The target was restriction endonuclease subunit S from Mycoplasmoidales, possibly a single domain of it.

Target sequence: MDSNNNGKYCFFDRSQIVKHSDKYLFDCEAIIIPGEGTDFIPKYFHGKFDLHQRCYKIESNNPNVNTKYLYYNILKNKDYFSLVATGSTVPSLRLSNFQNFELTIHDLPTQQHIVNTILILFLKFL

Starting binder: QPKVRLTDGLFTITEAFRLPNGDDLVIRYTTWLDADGKRVYETDFIYLAPGEPPRLLRRIREREQ

Structure prediction before any mutation:
């Protein structure tokens, strides 16, 4: 399973560095989380991408949950994943760790307001 | 506002495995609450090959007691 730096599509693996691939597996709006490592920082992506076997893709399948809202909630709580990951050599996440992740779901207008507020703050302090 | 879990019918979780022949096995985990309020866990094993539609190899569905 090799990346190709000349590839057209993003390839997400455990690294923080986004690589490229000649093929894609998915075309969607999603959150990508490394399945092993130390800090489990999520990425947001909307488009065509390839995915390494030690990464998880999370999608909202509910129209009342904004994907960027989900992304910021996972990012805000990334320490949860570091806490629950197991393994002595390389900490790893299992399906149950995602199944037990909790968040508050506001109505869509409130979710959008929160997302827009976070975006404005990021732009102001770049 | 009540807290919910990722598996309370709001999210799909997916992994992908590249096979030696270059094709891919995708595992998709979906959870929802049925009419009785019990969780249903569904796991799909999906085969992806270039130029072909996705093929569902297996579906496992388990219901919370």
């Amino acid at each position: 399973m090799d990346s190709n730096n000349n590839g057209k599509y993003c390839f997400f693996d455990r690294s923080q560095i986004v690589k490229h691939s000649d093929k894609y597996l998915f075309d969607c709006e999603a959150i990508i989380i490394p399945g092993e490592g130390t800090d489990f920082i999520p990425k947001y992506f909307h488009g065509k991408f390839d995915l390494h076997q030690r990464c998880y893709k999370i999608e909202s399948n509910n129209p009342n949950v904004n994907t960027k809202y989900l992304y910021y909630n996972i990012l805000k709580n990334k320490d949860y994943f570091s806490l629950v990951a197991t393994g002595s050599t390389v900490p790893s996440l299992r399906l149950s760790n995602f199944q037990n992740f909790e968040l508050t779901i506001h109505d869509l207008p409130t979710q959008q307001h929160i997302v827009n507020t976070i975006l404005i703050l990021f732009l102001k302090f770049l | 506002q009540p807290k919910v879990r990722l598996t309370d019918g709001l999210f799909t979780i997916t992994e992908a495995f590249r096979l030696p022949n270059g094709d891919d096995l995708v595992i998709r985990y979906t959870t929802w609450l049925d009419a009785d309020g019990k969780r249903v866990y569904e796991t799909d094993f999906i085969y992806l090959a270039p130029g072909e539609p996705p093929r569902l190899l297996r579906r496992i569905r388990e219901r919370e007691q």

All structures and effects on binding were computed with a model, not measured.

The first trial, V4I, was expected to enhance affinity greatly and became the baseline. Position 4, in the binder's first strand, kept its backbone hydrogen bond to the target's Leu103 and its packing against Ile105. Isoleucine also packed against Leu103, so its extra carbon probably filled this hydrophobic patch better. Nearby, binder Pro2 and Leu6 gained backbone hydrogen bonds to the target's Ile105 and Gln99, respectively.

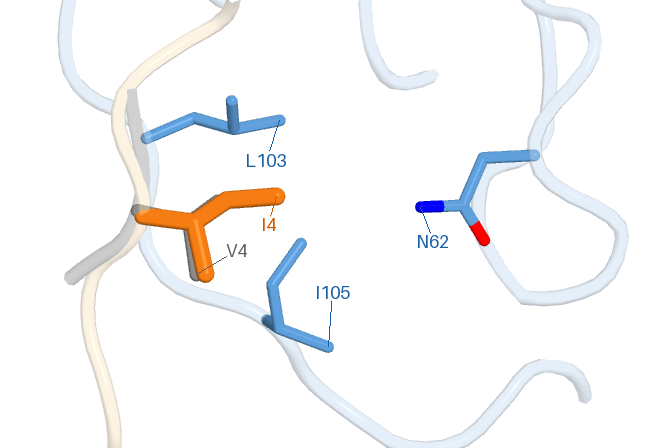
V4I near target Asn62, Leu103 and Ile105, with the old side chain gray, the new one orange and the target's residues blue. Throughout, dashed lines are the polar contacts of just the one model drawn; only those that persist from model to model count as bonds in the text.

I13F/T14I/R18E, all in the binder's second strand, was expected to reduce affinity sharply and was dropped. Phe13 stayed against the target's Leu95 and Phe98, trading Tyr56 for Ile58 and Gln99, while Ile14 made the same contacts as threonine. Reversing the charge at binder position 18 removed salt bridges to the target's Asp2 and Asp50. This trial alone could not show which swap was responsible.

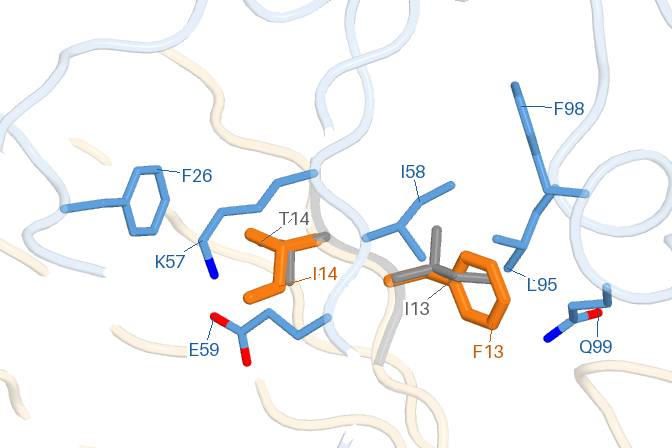
I13F and T14I with target Phe26, Lys57, Ile58, Glu59, Leu95, Phe98 and Gln99.

A large reduction in affinity was expected from G9L/E15R/A16R, so the baseline stood. Binder Leu9, in the loop between the first two strands, reached the target's Val65 and Ile105. Binder Arg15 hydrogen-bonded to the target's Gln53 backbone and Tyr56 but lay near the like-charged Arg54. Binder Arg16 exchanged alanine's contact with target Phe26 for a salt bridge to Asp50 and contacts with Leu25 and Leu51. These gains may have been outweighed by losses in the binder's N-terminal segment, including the bond from Pro2 to target Ile105.

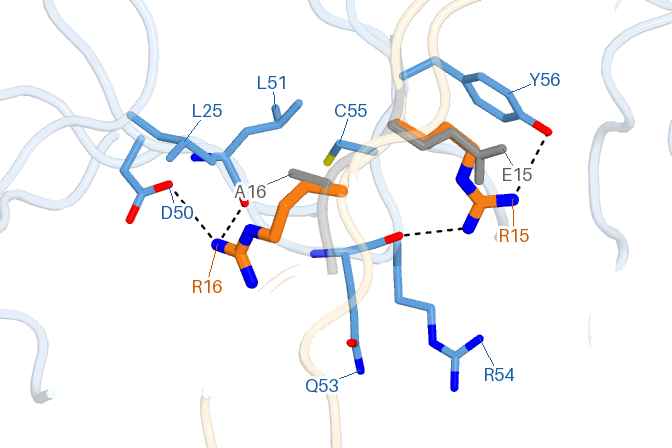
A16R and E15R with target Leu25, Asp50, Leu51, Gln53, Arg54 and Tyr56.

L10D/T14I/A16R was expected to reduce affinity greatly and was discarded. At the start of the binder's second strand, Asp10 kept leucine's backbone bonds to the target's Asn61 and Asn62, though holding a charge there may have carried a desolvation cost. Binder Ile14 changed no contacts, and Arg16 again bridged to target Asp50. The binder's Ile4, Ile13 and Phe17 each lost some packing, but no single swap could be blamed.

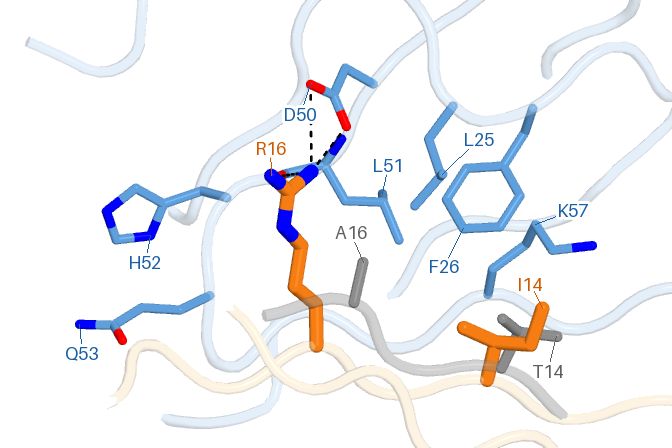
A16R and T14I with target Leu25, Phe26, Asp50, Leu51, Gln53 and Lys57.

With I13F/E15R, affinity was expected to be enhanced, and both swaps joined V4I in the baseline. Binder Phe13 left the target's Tyr56 and lay against Ile58, Leu95, Phe98 and Gln99, a largely hydrophobic surface that plausibly suited a broad ring. Binder Arg15 kept glutamate's packing on target Tyr56 and added a hydrogen bond to the Gln53 backbone. Each swap had already appeared in an unfavorable combination, and the credit here belonged to the pair.

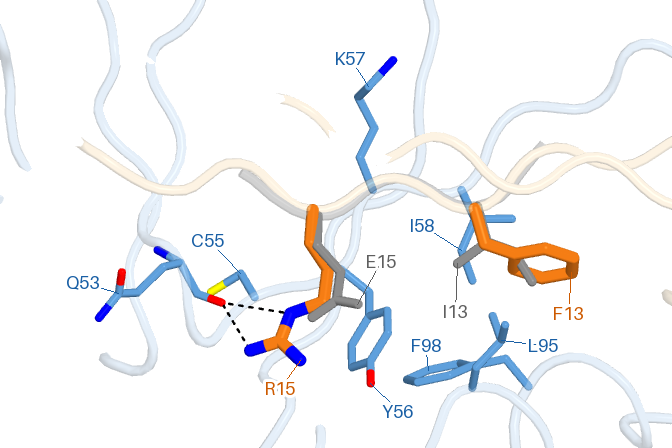
I13F and E15R with target Gln53, Tyr56, Lys57, Ile58, Leu95 and Phe98.

The next trial, K3R/G9L, was expected to reduce affinity and was not kept. In the binder's first strand, Arg3 traded lysine's packing on target Thr104 for a salt bridge and a hydrogen bond to Glu102. Binder Leu9 packed against the target's Val65 and Ile105 but gave up glycine's backbone bond to Asn62. Binder Pro2 and Leu6 also lost backbone bonds, suggesting that the new side-chain contacts came at the expense of main-chain pairing.

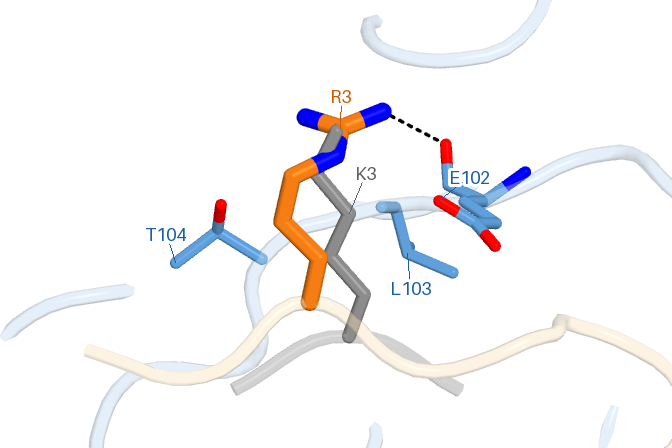
K3R with target Glu102, Leu103 and Thr104.

A16F was expected to reduce affinity steeply, and the baseline remained. Where alanine had touched only the target's Phe26, the ring also reached Leu25, Leu51, His52 and Gln53. Its neighbors in the binder suffered: Arg15 and Phe17 lost contacts with target Gln53, and Arg18 lost its packing on Lys23. A rigid, nonpolar ring probably fitted this partly polar site only by displacing them.

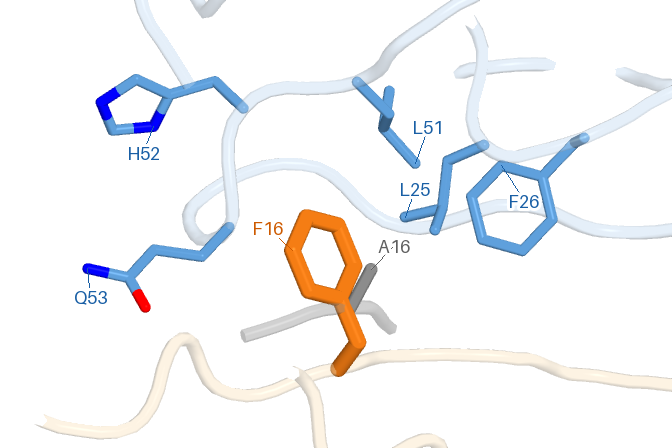
A16F with target Leu25, Phe26, Leu51, His52 and Gln53.

On its own, T14I was expected to reduce affinity and was rejected. Like threonine, binder Ile14 packed against the target's Phe26 and Lys57 and paired with the Lys57 backbone, so the contacts did not explain the result. The swap may also have contributed to the losses of the two earlier combinations containing it.

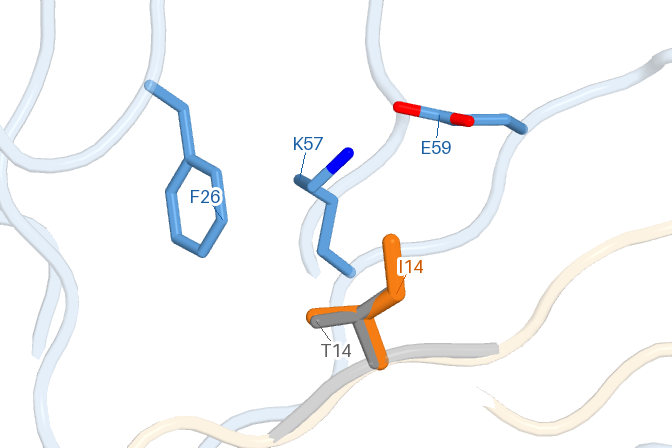
T14I with target Phe26, Lys57 and Glu59.

R18E was expected to leave affinity essentially unchanged, and the baseline kept arginine. Binder Arg18 had formed a salt bridge with the target's Asp50 while sitting near the positive Lys23. Glutamate lost both the attraction and the repulsion, kept packing on target Met1 and hydrogen-bonded to its backbone. These effects may have roughly cancelled.

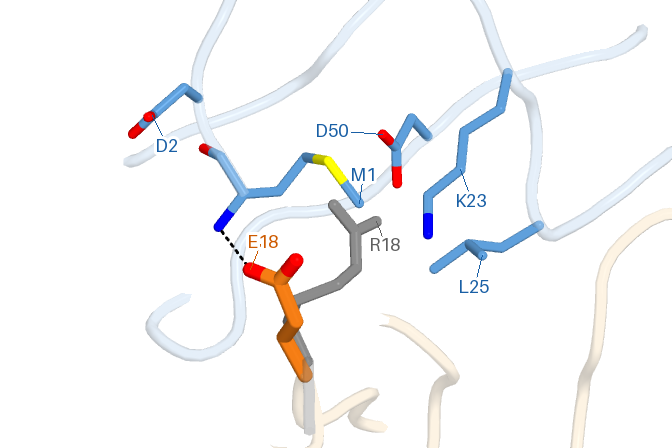
R18E with target Met1, Asp2, Lys23, Leu25 and Asp50.

Little change in affinity was expected from Q1M/P50A, which was not adopted. At the binder's N-terminus, methionine retained glutamine's contact with target Thr104 but not with His106. Binder position 50, in a loop, had no stable contact with the target as either proline or alanine. Both positions seemed peripheral in this pose.

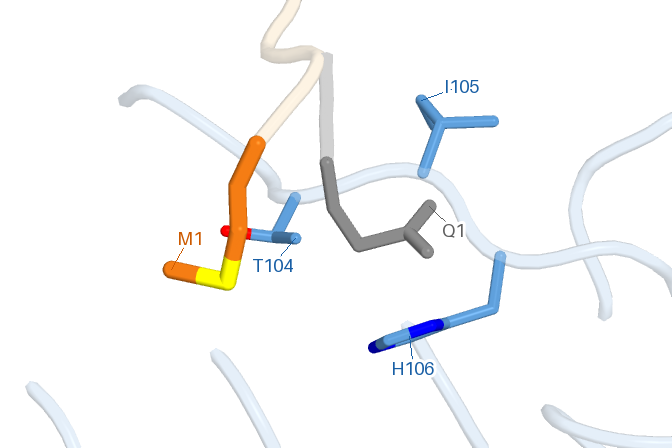
Q1M with target Thr104, Ile105 and His106.

K3R/G9L/A16R was expected to enhance affinity, and all three swaps entered the baseline. Binder Arg3 formed a salt bridge with the target's Glu102 and a hydrogen bond to Thr104, while Leu9 packed against Ile58 and Leu70. Binder Arg16 left target Phe26, bridged to Asp50 and made hydrogen bonds with Leu51 and Gln53.

The pose also shifted, with the binder's second strand sliding by two residues. Thr12 replaced Thr14 opposite target Lys57, Leu10 paired with target Glu59, and Phe11 took over Phe13's place against the target's Ile58, Leu95 and Phe98. Since K3R/G9L had been unfavorable on the same baseline, adding A16R made the difference here. Arg16 had also featured in unfavorable designs, so its benefit probably depended on these partners and the new register.

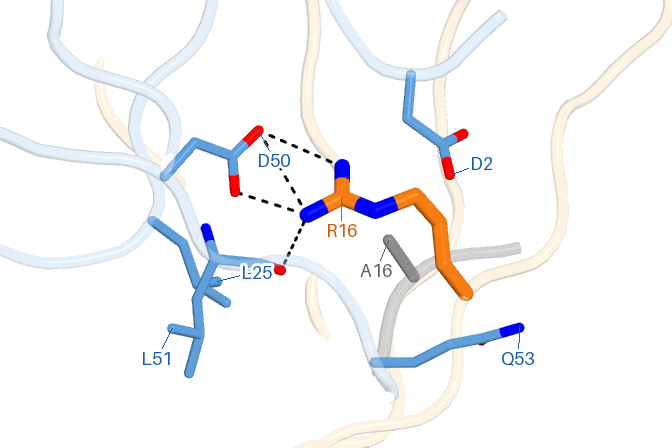
A16R with target Asp2, Leu25, Asp50, Leu51 and Gln53, the old binder laid onto the new pose.

Affinity was expected to stay about the same with T12E, so threonine was retained. Binder Glu12 preserved the packing on the target's Phe26 and Lys57 and the backbone pairing with Lys57. It added a salt bridge to that lysine but came close to the target's Glu59, whose like charge probably offset the gain.

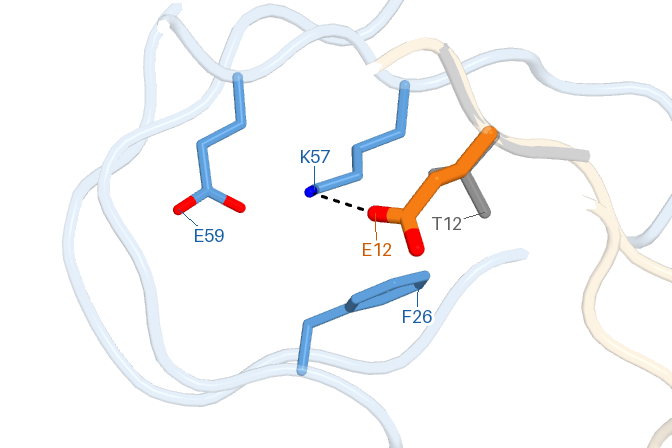
T12E with target Phe26, Lys57 and Glu59.

R3N/D8Q/R28A was expected to reduce affinity severely and was set aside. Binder Asn3 lost arginine's bonds to the target's Glu102 and Thr104. In the binder's third strand, Ala28 lost a hydrogen bond to the target's Leu25 backbone and packing on Phe26. Binder loop position 8, which had only grazed target Asn61, made no lasting contact. The second strand slid back toward its earlier register, perhaps because the two arginines had helped hold the newer one.

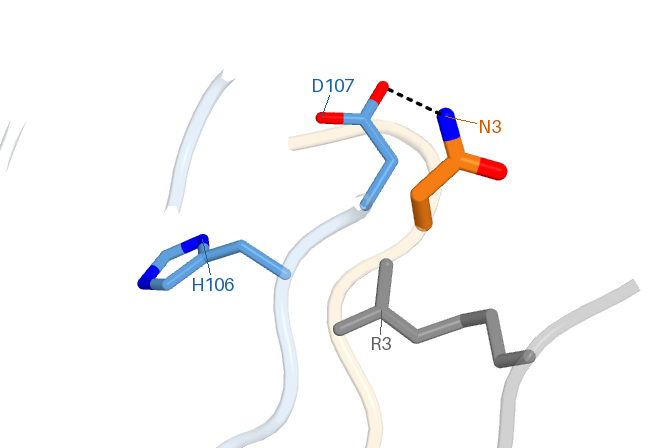
R3N with target His106 and Asp107, the old binder laid onto the new pose.

For L6W/L10E, the expectation was a large reduction in affinity, and neither swap was kept. Binder Trp6, in the loop after the first strand, retained leucine's contacts with the target's Ile58, Ile74, Phe98 and Phe101 and added Leu70. The pose shifted, Glu10 paired with the target's Asn61 and Asn62 instead of Glu59, and binder Pro2 lost its backbone bond. Tryptophan may have crowded the pocket, or glutamate may have been repelled by target Glu59; the trial did not separate the two.

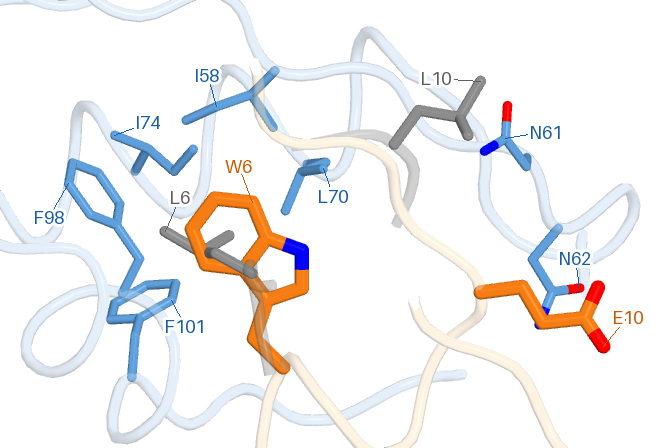
L6W and L10E with target Ile58, Asn61, Asn62, Leu70, Ile74, Phe98 and Phe101.

Q1R was expected to have no appreciable effect on affinity, leaving the baseline as it was. Binder Arg1 kept the contact with target Thr104 and added packing and a hydrogen bond with His106. Such contacts at a probably mobile chain end seemed to count for little, consistent with the earlier methionine result.

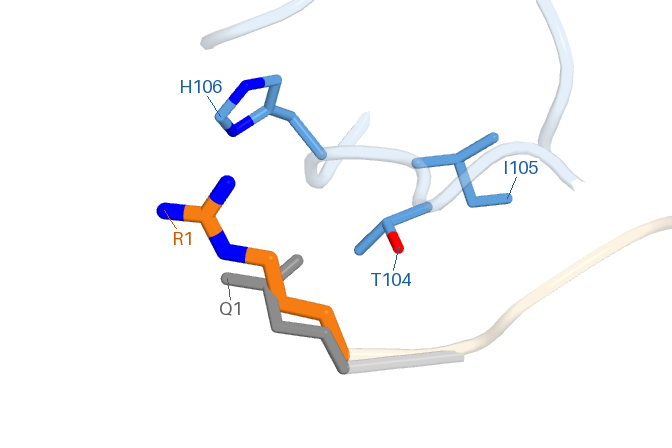
Q1R with target Thr104, Ile105 and His106.

Reduced affinity was expected for R16P/R28E, which was not carried forward. Binder Pro16 packed against the target's Leu51 and Gln53 but lost arginine's hydrogen bonds and its salt bridge to Asp50; proline has neither a charge nor a backbone NH to offer. Binder Glu28 left the target's Leu25 and Phe26 and bridged to Lys57, close to the like-charged Glu59. The pose shifted and N-terminal contacts were lost, though either swap could have been the cause.

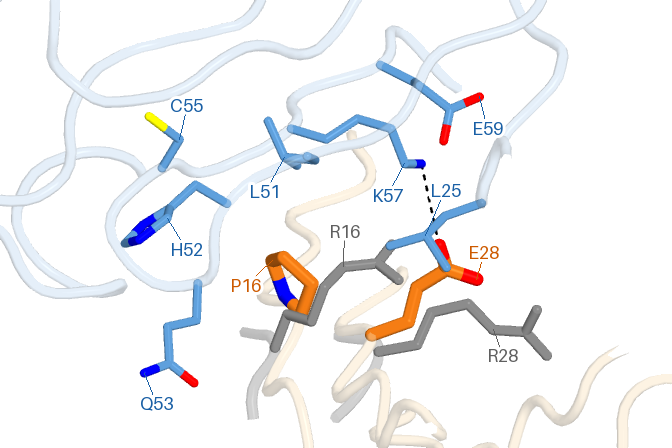
R16P and R28E with target Leu25, Leu51, Gln53, Lys57 and Glu59, the old binder laid onto the new pose.

The best design overall was K3R/V4I/G9L/I13F/E15R/A16R. It had a confidently predicted interface and was expected to have much higher affinity than the starting binder.

Final binder: QPRIRLTDLLFTFTRRFRLPNGDDLVIRYTTWLDADGKRVYETDFIYLAPGEPPRLLRRIREREQ

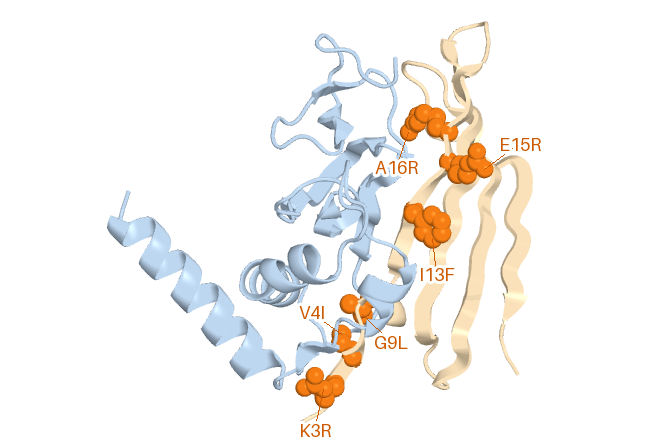
The whole final complex, with the target pale blue, the binder pale orange and the side chains that differ from the start as orange spheres.

The predictions favored a binder that paired its backbone with two stretches of the target, Phe101 to Ile105 and Lys57 to Glu59, and covered the hydrophobic surface between them. Isoleucine at binder position 4 had the clearest support, with Leu6, Leu9 and Phe11 filling the surface formed by the target's Ile58, Leu70, Ile74, Leu95 and Phe98, and Phe13 resting on Tyr56. Around this core, the favored design used binder Arg3 and Arg5 against target Glu102, Arg16 against Asp50, and Arg28 against Leu25 and Phe26. Arg3, Leu9 and Arg16 were best treated as a set.

The predictions disfavored phenylalanine at binder position 16 and isoleucine at 14, both tested in the earlier register. They also went against combinations that put an acid at binder position 10 or tryptophan at 6, or that removed the arginines at 3, 16 or 28. Swaps at binder positions 1, 12, 18 and 50 made little difference, and extra side-chain contacts were generally not favored when they cost backbone pairing or neighboring contacts.